# Side-chain swaps in a nanobody against a BetI-type repressor

The target is the BetI-type transcriptional repressor C-terminal domain-containing protein from Streptomyces purpureus.

Target sequence: MLEQPPPRAILRACLGGMLPLDDKSRIGHRVSAAYFARAVHDEELRTEAREGIPKLAAFFANLLRQAQDRGEIAADRDPDTEAMLLISLADGLTAYTLLDVQTPERAEELLDQHLGRLFTPADDSPERP

Starting nanobody, numbered sequentially along the chain: QVQLVESGGGLVQAGGSLRLSCAASRRDYSIFYMAWFRQAPGKEREFVAKINVFSGRPTYGDSVKGRFTISRDNAEYLVYLQMDSLKPEDTAVYYCAASLFYFGFYGPEFFDYWGQGTQVTVSS

Folding the sequences together gives this model.
Amino acid sequence: MLEQPPPRAILRACLGGMLPLDDKSRIGHRVSAAYFARAVHDEELRTEAREGIPKLAAFFANLLRQAQDRGEIAADRDPDTEAMLLISLADGLTAYTLLDVQTPERAEELLDQHLGRLFTPADDSPERP
Amino acid sequence: QVQLVESGGGLVQAGGSLRLSCAASRRDYSIFYMAWFRQAPGKEREFVAKINVFSGRPTYGDSVKGRFTISRDNAEYLVYLQMDSLKPEDTAVYYCAASLFYFGFYGPEFFDYWGQGTQVTVSS
């Protein structure tokens, strides 16, 4: 029987690919950011985002549901909400990395810190101060 | 580090069919789309089809819609292009490509990995 990676590992690989972590991906992300800015003002360009982003969110939500079913995420988390928040986080991390507000290494740290908080089992989670 | 290798090209008569395959050297969960592009002599590289590697949803260029089918075999890390009702204007070098961008854009500048290409020739 072949082993599958855990839902968290798959999710981390996907989110990491969304960040501009090396010189090649940085160039591509700059082009993508320019199209994003244009799409805000152009309905035809906006169509790709309206079709693509919900599909990615659904894929992430499915991974989060699997993790929740395995007891890795608290049962009161909403996978659909958390999926959209993760995409939003990755977009924000990308923007501030492209603007040199933060390093690629710091963007990875922030992503991993957030995933660590999200992947906290139910009822044993420490209370936040 | 992902290497893409195309196969299945060749000579076929108009109206015939071919199936192209693209093998990835390893699983890379950072890849969001796999695609086929083609380039005829003296022309720019043209988008043919793409597939979302997570949902399996395909998208096709207008000139091939209804005749070509893109599909994926997750267990083998393979992407296929089934080409039916081939025309002489389908003659081109066909390239497999992979994208790390989750937006699903179809311009060649959004694809990070490329295969070497495989020749498809459709005789009249």
């Amino acid at each position: 029987m072949l082993e599958q990676p855990p839902p968290r590992a798959i999710l981390r690989a996907c989110l990491g690919g969304m960040l501009p972590l090396d010189d090649k991906s940085r160039i591509g992300h700059r082009v993508s950011a320019a199209y994003f800015a244009r799409a805000v003002h152009d309905e035809e360009l906006r169509t790709e985002a309206r079709e693509g982003i919900p599909k990615l969110a659904a894929f992430f939500a499915n991974l989060l549901r699997q993790a929740q079913d395995r007891g890795e995420i608290a049962a009161d988390r909403d996978p659909d909400t958390e999926a959209m928040l993760l995409i939003s986080l990755a977009d924000g991390l990308t923007a501030y990395t492209l603007l040199d507000v933060q390093t690629p290494e710091r963007a990875e740290e922030l992503l991993d810190q957030h995933l660590g908080r999200l992947f906290t089992p139910a009822d044993d989670s420490p209370e936040r101060p | 580090q992902v290497q893409l290798v195309e196969s299945g090209g060749g000579l076929v008569q108009a109206g015939g069919s071919l199936r192209l395959s693209c093998a990835a050297s390893r699983r890379d969960y950072s890849i969001f789309y796999m695609a086929w592009f083609r380039q005829a002599p003296g022309k720019e590289r043209e988008f043919v089809a793409k597939i979302n590697v997570f949902s399996g949803r395909p998208t096709y260029g207008d000139s091939v819609k209804g005749r070509f089918t893109i599909s994926r075999d997750n267990a083998e890390y393979l992407v296929y292009l089934q080409m039916d009702s081939l025309k002489p204007e389908d003659t081109a070098v066909y390239y497999c490509a992979a994208s790390l961008f989750y937006f699903g854009f179809y311009g060649p500048e959004f694809f990070d990995y490329w295969g070497q290409g495989t020749q498809v020739t459709v005789s009249s």

All structures here are predicted, and every binding outcome is computed from them rather than measured.

1. Benchmarked against the starting design, the F101H, Y102I, F110W variant ranks about equally for predicted binding. In the binder's CDR3, H101 keeps target G28 but loses H29, and W110 takes over the packing on target V31. I102 only grazes target M18 and L56, without tyrosine's hydrogen bond to D91. The contacts don't explain why these losses cost so little. The starting design remains the current lead.

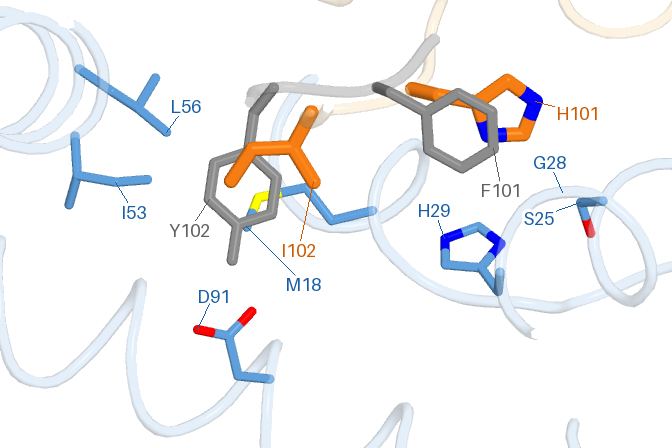
F101H and Y102I near target M18, G28, H29 and D91, with old side chains gray, new ones orange and target residues blue. These views use one predicted model apiece and draw its polar contacts as dashes; a bond that most other predictions lack is treated as absent in the text.

2. Once F103Y, F105K and D112W are made, the predicted interaction is roughly preserved, and the current lead stays. Before these CDR3 swaps, F103 lies against target F36 and A49, F105 against target S32 and Y35, and D112 brushes target K24. The variant cannot be placed reliably, so its contacts are unknown.

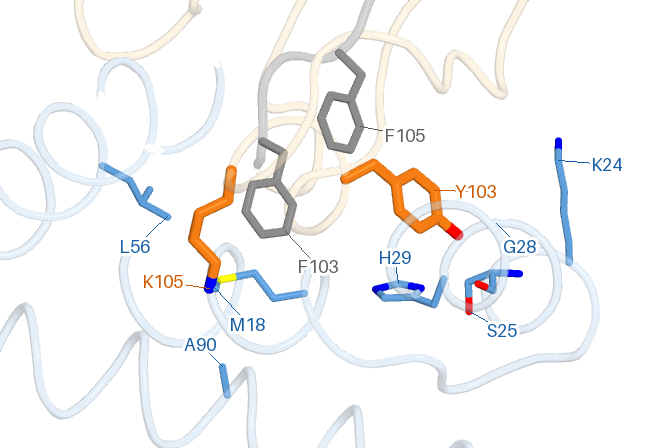
F103Y and F105K overlaid on the earlier design's pose, with target M18, K24, G28 and H29.

3. The binder carrying Y29T, S55L and F103N underperforms the current lead in predicted binding. Two rings give way to small polar groups: Y29 in CDR1, which covers target P5 and I10, and F103. S55 in CDR2 only skims target K55. Lost hydrophobic burial is a plausible cause, but the new pose is uncertain.

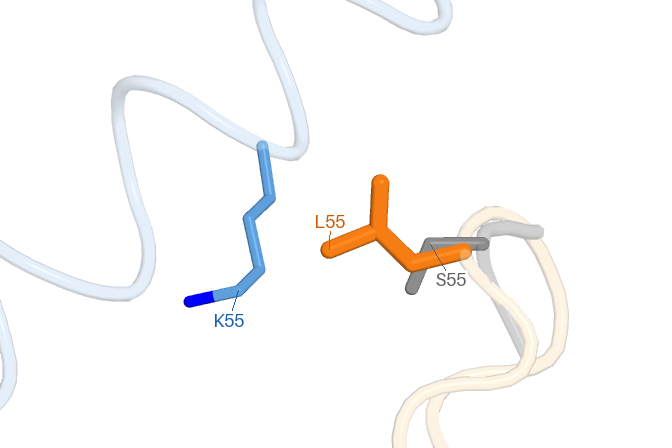
S55L overlaid on the earlier design's pose, beside target K55.

4. Against the current lead, Y29I alone ranks lower for predicted binding. There is no dependable pose, but hydrophobicity by itself seems insufficient here. A short, branched side chain probably spans target P5 and I10 less well than the tyrosine ring.

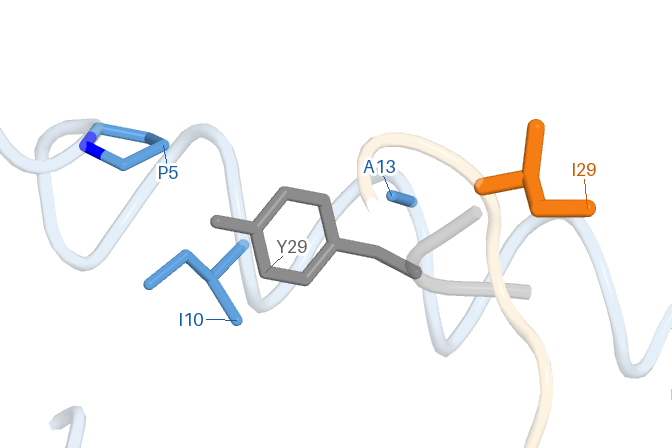
Y29I overlaid on the earlier design's pose, near target P5, I10 and A13.

5. With F32L, F101R and Y102L, the modelled interaction stays about level, so nothing is carried forward. R101 hydrogen-bonds to the target G28 backbone and lies along H29 and S32. Meanwhile, L32 in CDR1 keeps target L56 but loses C14 and M18, and L102 holds only target M18. Gains and losses may be cancelling.

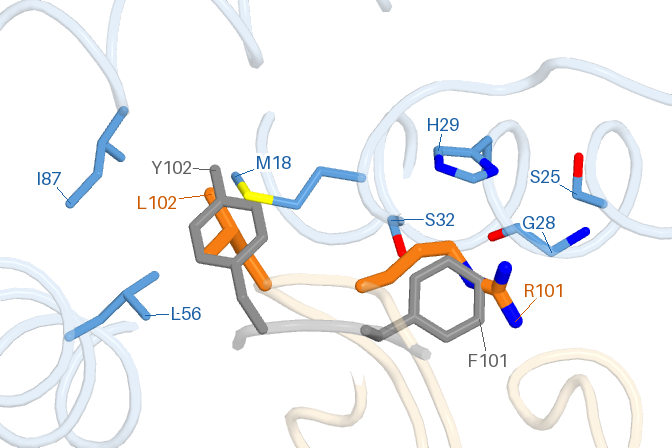
F101R and Y102L with target M18, G28, H29, S32 and L56.

6. Carrying K50N, F54V and D112Y, the binder is predicted to underperform the current lead. In CDR2, these swaps remove the charge that pairs with target E48 and the ring resting on target C14 and F59. Either loss could matter, but the swaps are not separated and the pose is unresolved.

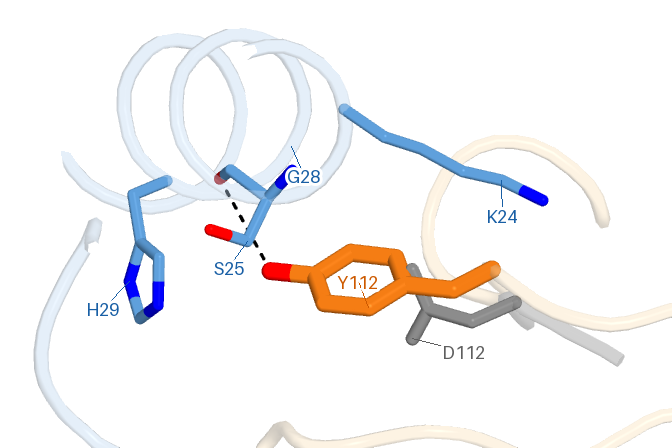
D112Y with target K24, S25, G28 and H29.

7. Compared with the current lead, F101R alone ranks higher for predicted binding and takes its place. Arginine keeps the packing against target G28 and H29 and adds a hydrogen bond to the G28 backbone, which phenylalanine's ring cannot make. Nearby, the binder's F103 backbone bonds to target S32 as F105 leaves it. This stretch of helix seems to suit a long side chain tipped with hydrogen-bond donors.

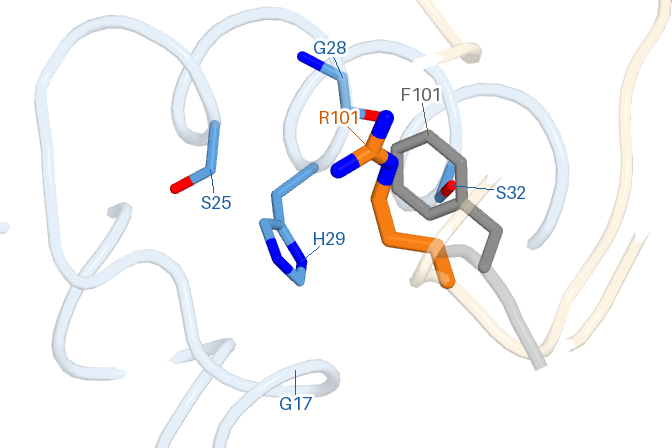
F101R with target G17, S25, G28, H29 and S32.

8. Once Y102W is made, the predicted interaction is undermined. Tryptophan still meets target M18, I53 and L56 and hydrogen-bonds to D91, although it no longer packs against that aspartate. Next door, binder R101 loses its bond to target G28, suggesting that the larger ring disturbs its neighbour.

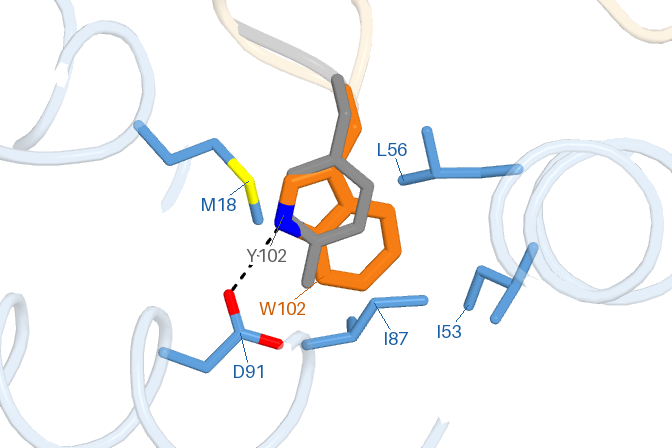
Y102W among target M18, I53, L56, I87 and D91.

9. The binder with S30F, S55K and R101E falls far below the current lead in predicted binding. Both serines touch the target only lightly, whereas R101 bonds to the target G28 backbone. Glutamate reverses that charge and lacks arginine's donors, making it a likely contributor, though three swaps and an unreliable pose leave this open.

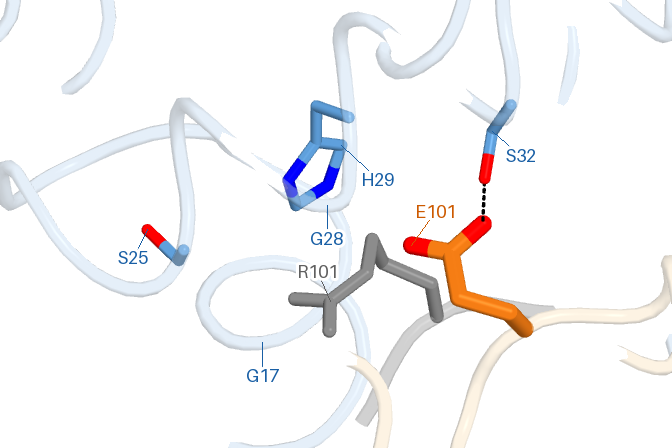
R101E with target G17, S25, G28, H29 and S32.

10. Benchmarked against the current lead, F32Y ranks about equally for predicted binding and is not kept. The ring stays against target L56 but loses M18, and the added hydroxyl brings no evident benefit in this nonpolar patch.

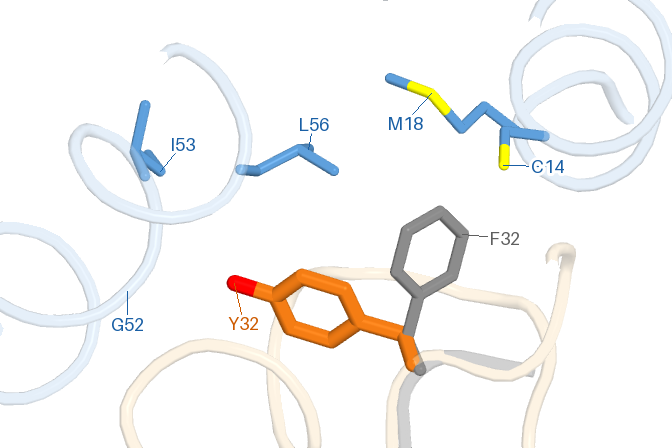
F32Y near target C14, M18 and L56.

11. After S30F, F32L and F105Y, the computed interaction is essentially preserved, and the current lead stands. F30 settles onto target A13 and C14, which serine only brushes. Y105 reaches target V31 as well as Y35, while L32 loses target M18. The extra packing yields no net gain.

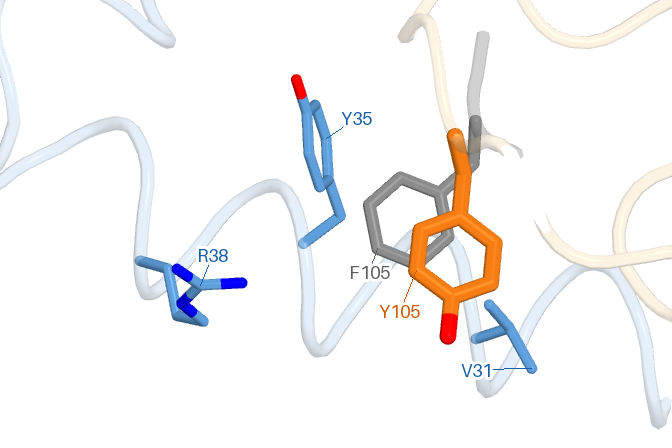
F105Y with target V31, Y35 and R38.

12. The binder carrying D28G, S30I and F105G outperforms the current lead in predicted binding, and all three swaps go forward. In CDR1, I30 turns a glancing contact with target C14 into packing, and the new glycine just reaches target A13. G105 gives up most of the contact with target Y35. Binder F103 gains packing on target E48 as Y33 loses it, and binder Y29 slips off target I10. Better nonpolar fit or freer loops could be responsible, but no swap is isolated.

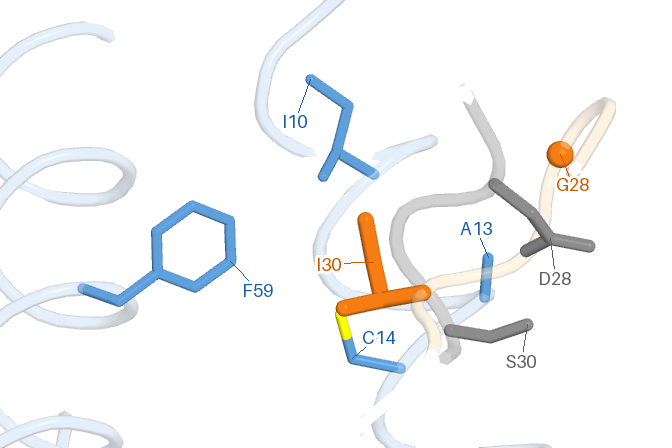
S30I and D28G near target I10, A13, C14 and F59.

13. Set against the current lead, the S55N, G105E, E109Y variant ranks far lower for predicted binding. Locally it looks attractive: E105 forms a salt bridge with target R38, and Y109 covers target V31 as well as I27. However, N55 loosens from target E51, binder R57 leaves target E48, and the F103 backbone loses its bond to target S32. Those established contacts may be worth more than the new ones.

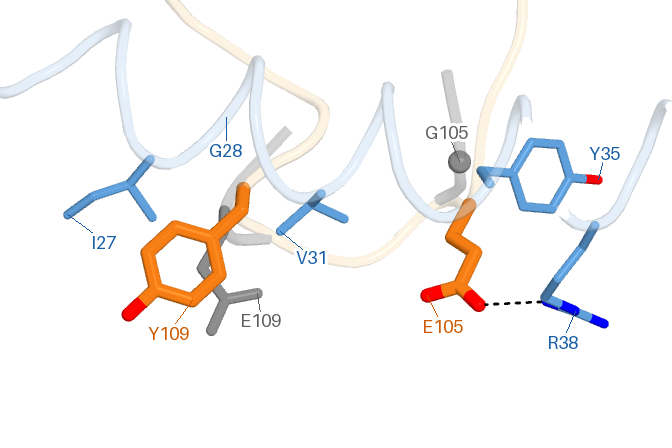
E109Y and G105E with target I27, V31, Y35 and R38.

14. Once F32L, M34N and G107E are made, the predicted interaction is greatly strengthened, and this becomes the current lead. E107 in CDR3 rests on target V31, where glycine has no steady contact. L32 retains target M18 and L56, and binder position 34 has no consistent contact before or after. Elsewhere, binder Y29 gains packing on target P5 and I10, and R101 bonds to target S32. The loops may be seated better overall, though no single swap can take the credit.

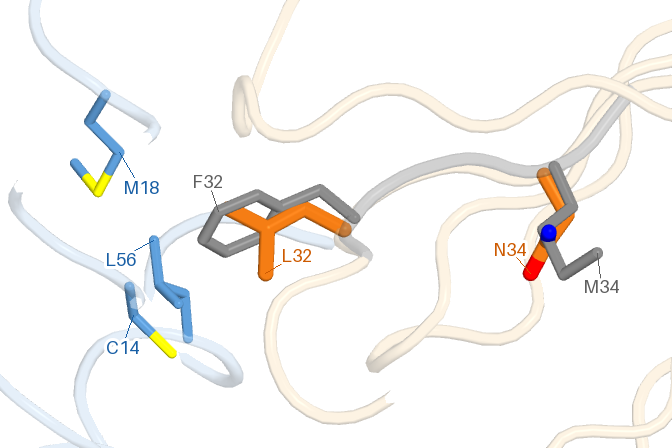
F32L and M34N with target C14, M18 and L56.

15. Carrying R27W, Y29I and R101L, the binder is predicted to underperform the current lead by a wide margin. W27 spreads from a light touch on target A13 onto P5 and A9, and I29 keeps target I10 while trading P5 for Q4 and F59. L101 packs broadly but loses the hydrogen bond to target S32. Binder L32 also leaves target M18 and L56, and K50 loses its salt bridge to target E48. The new contacts apparently cannot compensate.

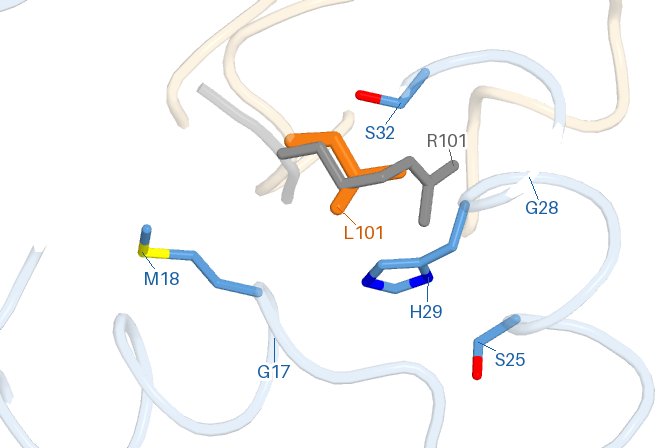
R101L with target M18, G28, H29 and S32.

The best design comes from trial 14 and is predicted to bind far better than the start, with a confidently modelled interface. It carries D28G, S30I, F32L, M34N, F101R, F105G and G107E.

Final sequence: QVQLVESGGGLVQAGGSLRLSCAASRRGYIILYNAWFRQAPGKEREFVAKINVFSGRPTYGDSVKGRFTISRDNAEYLVYLQMDSLKPEDTAVYYCAASLRYFGGYEPEFFDYWGQGTQVTVSS

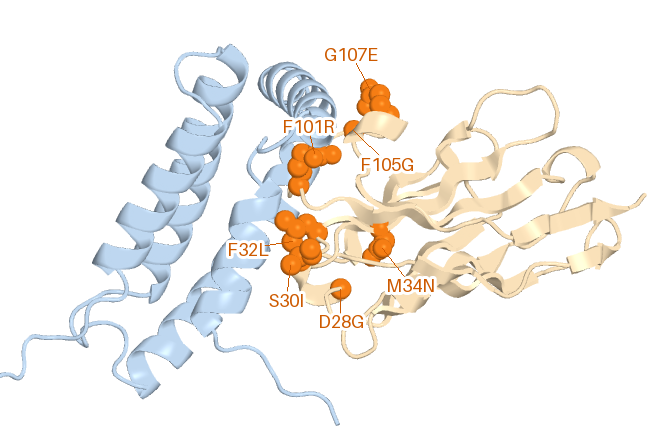
The final complex, with the target pale blue, the binder pale orange and side chains that differ from the start as orange spheres.

Against this target, the predictions favor a hydrophobic centre secured by polar contacts. The clearest preferences, from single swaps, are arginine over phenylalanine at binder 101, along target G28 to S32, and tyrosine over isoleucine at 29, on target P5 and I10. Binder Y102 fits among target M18, I53, L56 and I87 while bonding to D91, though smaller aliphatic residues are tolerated in combination with other swaps.

With less direct support, the models favor aromatic rings at binder 54 and 103, against target F59 and F36 respectively, and positive charges at 50 and 57, facing target E48 and E51. Binder I30 and L32 suit the nonpolar patch around target C14, M18 and L56, E107 reaches target V31, and position 105 needs no ring. The predictions argue against tryptophan at 102, combinations that replace R101 with glutamate or leucine, and added contacts that come at the expense of existing hydrogen bonds and salt bridges.